A tryptophan on a β-strand, with small hydrophobic residues and charged side chains nearby, is the most distinctive feature of the site considered here. The target is an AraC-type arabinose-binding/dimerisation domain-containing protein, possibly a single domain of it, and the binder is an antibody Fv.

Target sequence: MRWDELRGSREDRPTLMIKKLIRFLGCVVQIHKFAAADREGCFHTHPAWALRVVLWGGYVEETGCGRWRVWFPGRIGIVRPSYEHRIAGLMNGKSSWSLWVRGPKVAPIKLRGY

Starting Fv: VH: QVQLQESGPGLVAPSQSLSITCTVSGFSLTDYLVNWVRQPPGKGLEWLGMIRSLGTTSYNSALKSRLSISKDNSKSQVFLKMNSLHTDDTARYYCARSQHIIYDYWGQGTTLTVSS VL: DIVLTQSPASLSASVGETVTITCRASGNLDALLAWYQQKQGKSPQLLVYYADYLEDGVPSRFSGSGSGTQYSLKINSLQPDDFGSYYCQHQESYQGTFGGGTKLEIK

Binder residues carry the prefix H: (heavy chain) or L: (light chain), while target residues, such as that tryptophan, Trp68, carry none. Numbering is sequential along each chain. Each design derives from the running best, initially the starting Fv. All structures and binding effects are computed, and none has been tested experimentally.

## Design 1: L:Y94K

When L:Y94K is introduced into the running best, predicted binding declines sharply. In CDR-L3, L:Tyr94 hydrogen-bonds to Glu40, Glu62 and Arg86 and rests against Glu62 and Trp68. The lysine variant cannot be placed reliably on the target, perhaps because a flexible cation cannot replace a ring tipped with a hydroxyl. The tyrosine stays.

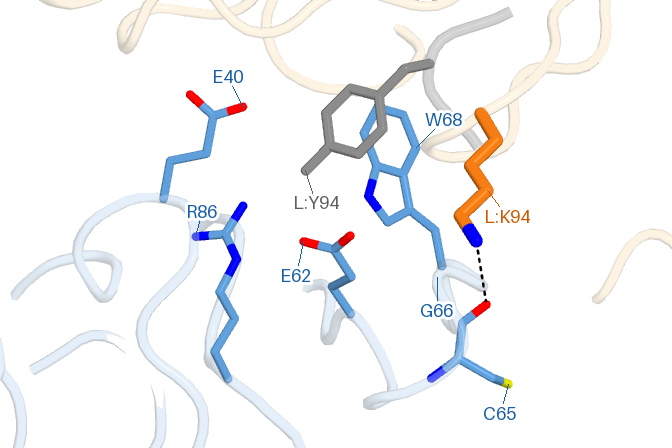
L:Y94K, with the old side chain in gray, the new one in orange, and target residues including Glu40, Glu62, Trp68 and Arg86 in blue. Here and below, any dashes link polar atoms that lie close in one sampled model; the discussion ignores those that don't recur across predictions.

## Design 2: H:D31Q/H:L54W

Once H:D31Q/H:L54W is introduced, the modeled interaction weakens greatly. H:Asp31 in CDR-H1 only grazes Arg10, whereas H:Leu54 in CDR-H2 lies against Glu40 and hydrogen-bonds to it through the backbone. The variant has no convincing binding mode and is discarded. Tryptophan may be too bulky here, but neither mutation is tested alone.

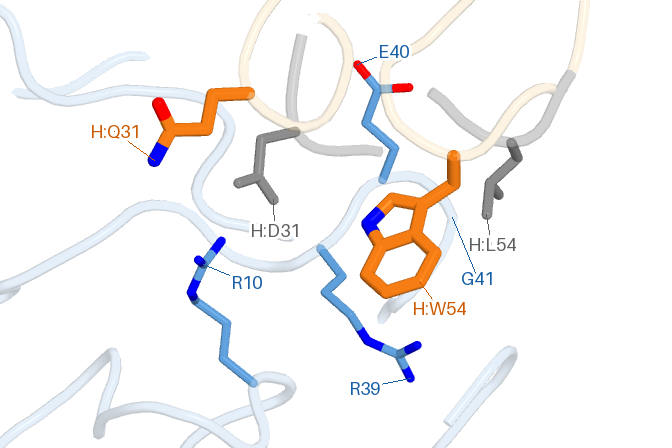
H:D31Q/H:L54W with target Arg10, Arg39, Glu40 and Gly41.

## Design 3: L:A31Y

With L:A31Y, predicted binding moves upward. This CDR-L1 position contacts Phe72 both before and after, and an aromatic ring presumably covers the phenylalanine better than a methyl group does. This design becomes the running best.

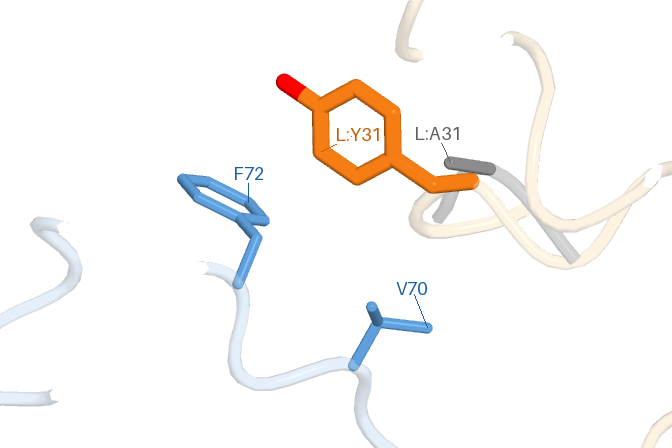
L:A31Y with target Val70 and Phe72.

## Design 4: H:L54E/L:E92N

The computed effect of H:L54E/L:E92N on binding is strongly unfavorable. Beforehand, H:Leu54 sits against Glu40, and L:Glu92 in CDR-L3 forms a salt bridge with Arg67. Afterward, no dependable complex emerges. Repulsion between the new glutamate and Glu40 is plausible, although losing the bridge could contribute. Neither mutation is kept.

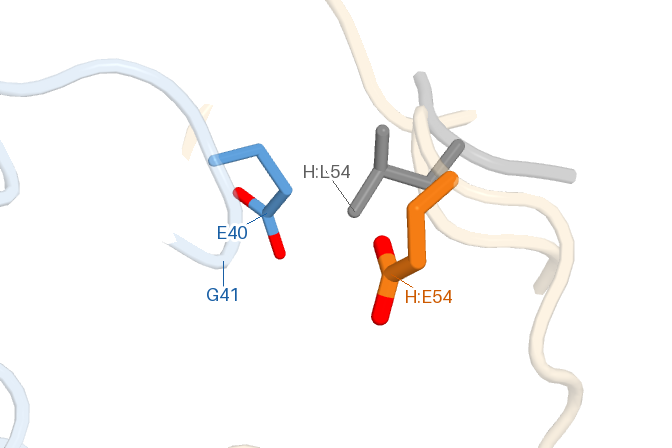
H:L54E with target Glu40 and Gly41.

## Design 5: L:S93A

After L:S93A, binding is predicted to be essentially unchanged. L:Ser93 in CDR-L3 hydrogen-bonds to the Gly66 backbone, while alanine leans on Trp68 instead. The exchange appears roughly even, and the serine remains.

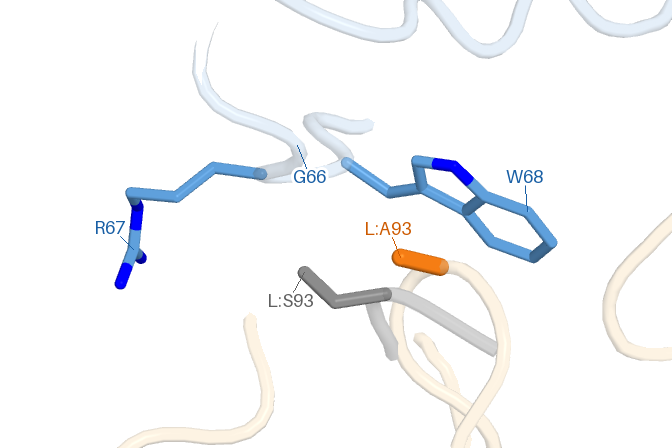
L:S93A with target Gly66, Arg67 and Trp68.

## Design 6: L:D30G/L:Y49F

When L:D30G/L:Y49F enters the running best, predicted binding holds steady. L:Asp30 in CDR-L1 hydrogen-bonds to the Val70 backbone and pairs with Arg75, whereas glycine merely brushes Val70. Framework position L:49 scarcely reaches Met91 with either ring. The bridge from L:Glu92 to Arg67 also disappears, but H:Ile101 now meets Trp68 and L:Tyr31 meets Val70, which may compensate. The pair is not carried forward.

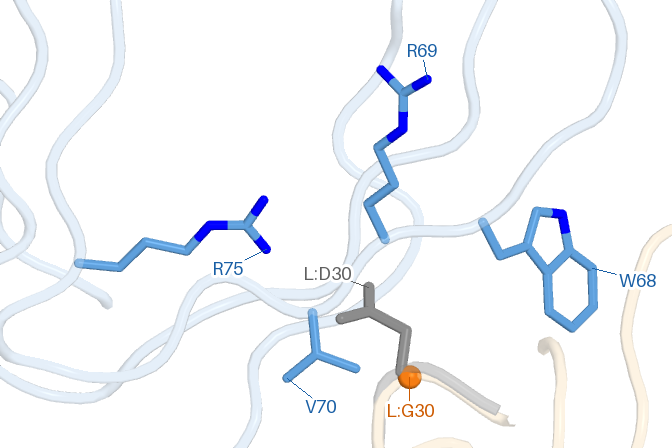
L:D30G with target Trp68, Arg69, Val70 and Arg75.

## Design 7: H:S53L

Once H:S53L is introduced, the modeled interaction persists at about the same strength. This CDR-H2 residue trades its side-chain hydrogen bond to Glu40 for packing against it, while the backbone hydrogen bond survives. The hydroxyl thus seems dispensable, although the running best keeps it.

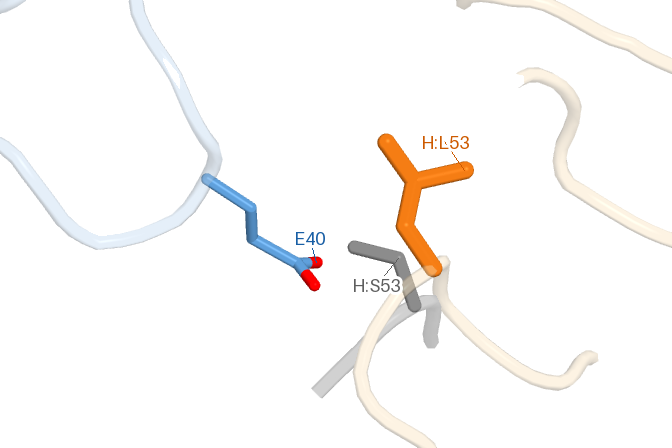
H:S53L with target Glu40.

## Design 8: L:S93D/L:Y94G

With L:S93D/L:Y94G, predicted binding moves steeply downward. In the running best, L:Ser93 hydrogen-bonds to the Gly66 backbone, and L:Tyr94 bonds to Glu62 and Arg86 while lying against Glu62 and Trp68. The variant finds no reliable orientation and is dropped. Loss of the ring would agree with design 1, but an added carboxylate near Glu62 could also be responsible.

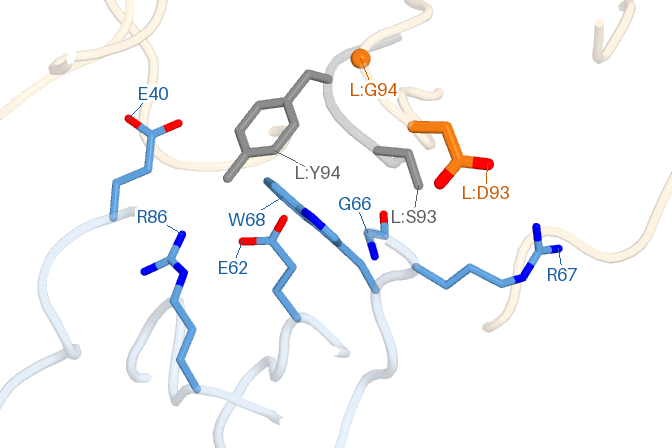
L:S93D/L:Y94G laid onto the earlier design's pose, with target residues including Glu62, Gly66, Trp68 and Arg86.

## Design 9: L:L32V/L:E92D

The predicted effect of L:L32V/L:E92D on binding is favorable. In CDR-L1, L:Leu32 contacts Trp68 and Val70, and the shorter valine retains only Trp68. L:Asp92 gives up the glutamate's bridge to Arg67 and just skims Gly66 and Trp68. Elsewhere, L:Asp30 gains packing and a salt bridge with Arg69, L:Tyr31 reaches Val70, and L:Tyr94 loses its contacts with Glu62 and Trp68.

The shorter side chains may let the light chain settle differently along the strand, though neither mutation can be credited separately. Both are carried forward.

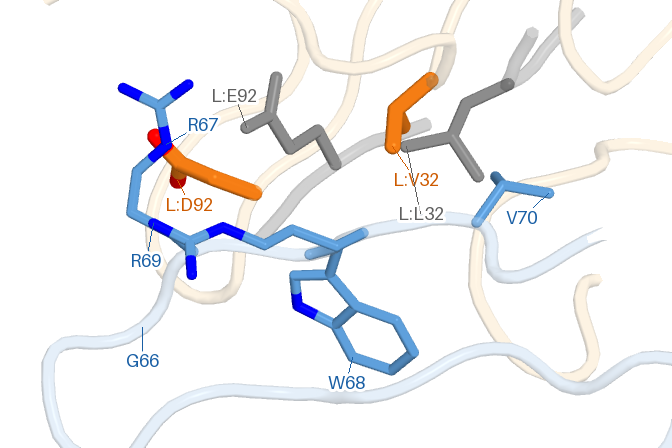
L:L32V/L:E92D with target Gly66 through Val70.

## Design 10: H:I101L

After H:I101L, binding is expected to improve. Both isomers lie against Trp68 from CDR-H3, but with leucine the neighboring H:His100 gains a hydrogen bond to the Ala88 backbone and contact with Gly89. Moving the branch point away from the backbone may let the loop fit more closely. H:Arg52 in CDR-H2 loses its salt bridge to Glu40, yet this design becomes the running best.

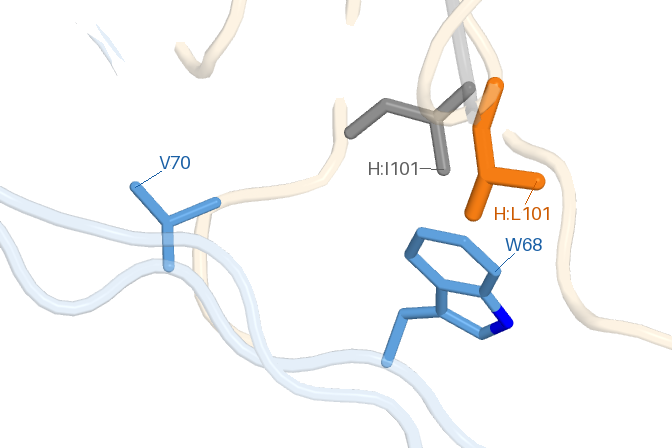
H:I101L with target Trp68 and Val70.

## Design 11: H:L101K

When H:L101K is introduced, predicted binding declines severely. Leucine packs against Trp68, whereas the lysine variant yields no trustworthy arrangement of the complex. The cost of burying a charge at a hydrophobic contact is a likely reason. Leucine is retained.

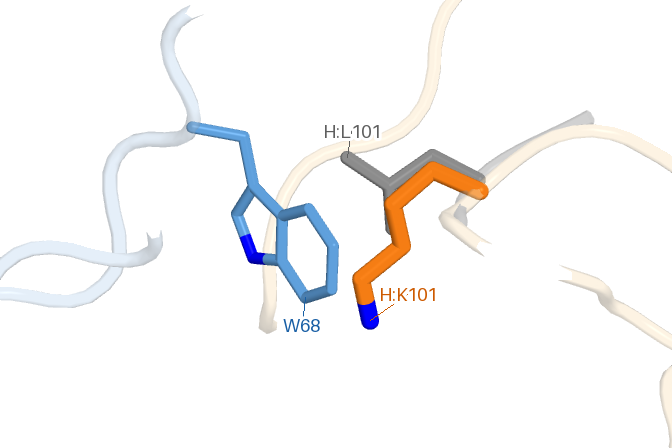
H:L101K with target Trp68.

## Design 12: H:L33E/H:H100N

Once H:L33E/H:H100N is introduced, the modeled interaction strengthens. H:Asn100 preserves the histidine's hydrogen bond to the Ala88 backbone and exchanges contact with Gly89 for packing among Val60, Trp68 and Ala88. Position H:33 in CDR-H1 has no consistent target contact in either form. H:Arg52 gains salt bridges with Glu40 and Glu62, while approaching the like-charged Arg86.

The compact amide may fit better, and the glutamate may help orient H:Arg52, but their contributions are not separated. Both join the running best.

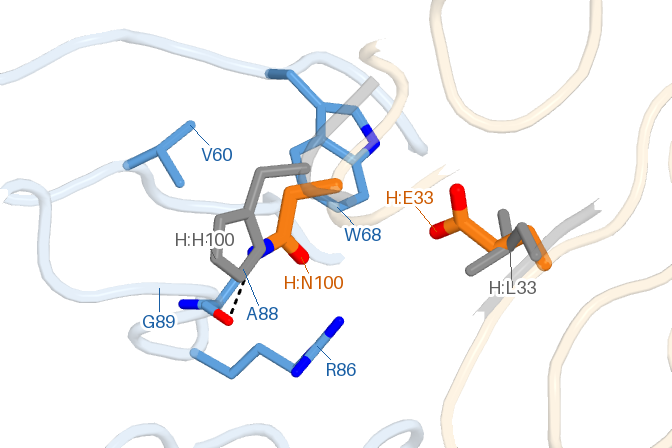
H:L33E/H:H100N with target Val60, Trp68, Arg86, Ala88 and Gly89.

## Design 13: H:L54E/H:L101F

With H:L54E/H:L101F, predicted binding turns sharply downward. Phenylalanine maintains the leucine's contact with Trp68. H:Glu54 still lies against Glu40, but now brings a like charge to it. H:Glu33 also comes close to Glu40, and H:Arg52 loses its bridges to Glu40 and Glu62. Repulsion would fit both this result and design 4, although the phenylalanine's bulk cannot be excluded. The pair is rejected.

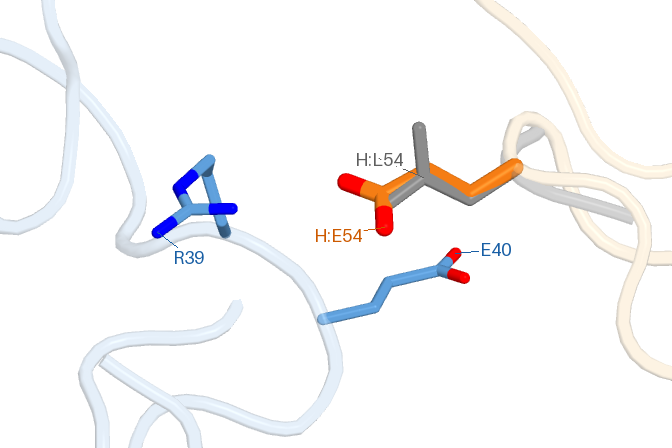
H:L54E with target Arg39 and Glu40, the old binder laid onto the new pose.

## Design 14: L:D30W/L:Y94S

The computed effect of L:D30W/L:Y94S on binding is highly unfavorable. L:Asp30 pairs with Arg69 and Arg75 and shares a backbone hydrogen bond with Val70, while L:Tyr94 now rests on Gly66. Neither replacement keeps a stable target contact. The binder shifts, breaking the bridge from H:Arg52 to Glu62 and the side-chain bond from H:Ser53 to Glu40.

Since glycine is tolerated at L:30 in design 6, tryptophan's bulk or the missing tyrosine may matter more than the lost charge. The running best is unchanged.

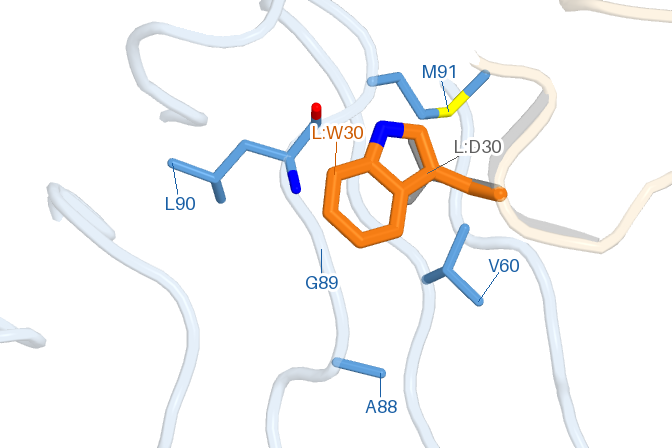
L:D30W with target Val60 and Ala88 through Met91, the old binder laid onto the new pose.

## Design 15: H:N100T

After H:N100T, predicted binding is about the same. Threonine keeps the contact with Trp68 but loses those with Val60 and Ala88, including the hydrogen bond. The contacts do not explain why this costs so little. Asparagine stays.

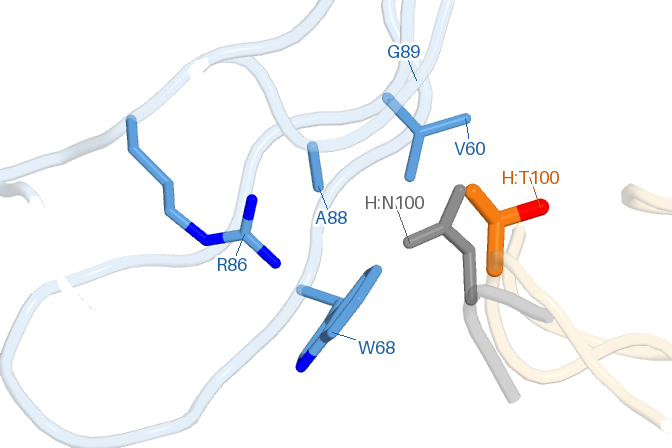
H:N100T with target Val60, Trp68, Arg86, Ala88 and Gly89.

## The resulting interface

Design 12 is the best overall and is predicted to bind far better than the starting Fv. It carries H:L33E/H:H100N/H:I101L and L:A31Y/L:L32V/L:E92D.

Final Fv: VH: QVQLQESGPGLVAPSQSLSITCTVSGFSLTDYEVNWVRQPPGKGLEWLGMIRSLGTTSYNSALKSRLSISKDNSKSQVFLKMNSLHTDDTARYYCARSQNLIYDYWGQGTTLTVSS VL: DIVLTQSPASLSASVGETVTITCRASGNLDYVLAWYQQKQGKSPQLLVYYADYLEDGVPSRFSGSGSGTQYSLKINSLQPDDFGSYYCQHQDSYQGTFGGGTKLEIK

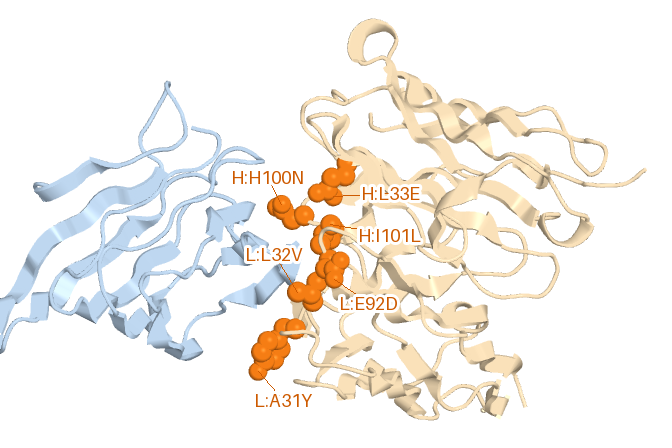
The final complex, with the target in pale blue, the binder in pale orange, and side chains that differ from the start as orange spheres.

The predictions favor a binder that surrounds Trp68 with uncharged side chains of modest size: leucine at H:101, asparagine or threonine at H:100, and valine at L:32, tested only alongside L:Asp92. Aromatic rings suit the adjoining hydrophobic surface. L:Tyr31 covers Val70 and Phe72, while L:Tyr50 and L:Tyr53, neither of them varied, meet Met91.

Around this center, the favored design matches the target's charges, with H:Arg52 facing Glu40 and Glu62, and L:Asp30 facing Arg69 and Arg75. The hydroxyls of H:Ser53 and L:Ser93 appear replaceable. The predictions favor keeping L:Tyr94 and H:Leu54, since every design replacing either fares much worse, albeit mostly in paired mutations. They argue against lysine at H:101 and, less certainly, against an acid pressed against Glu40 or a tryptophan at H:54 or L:30.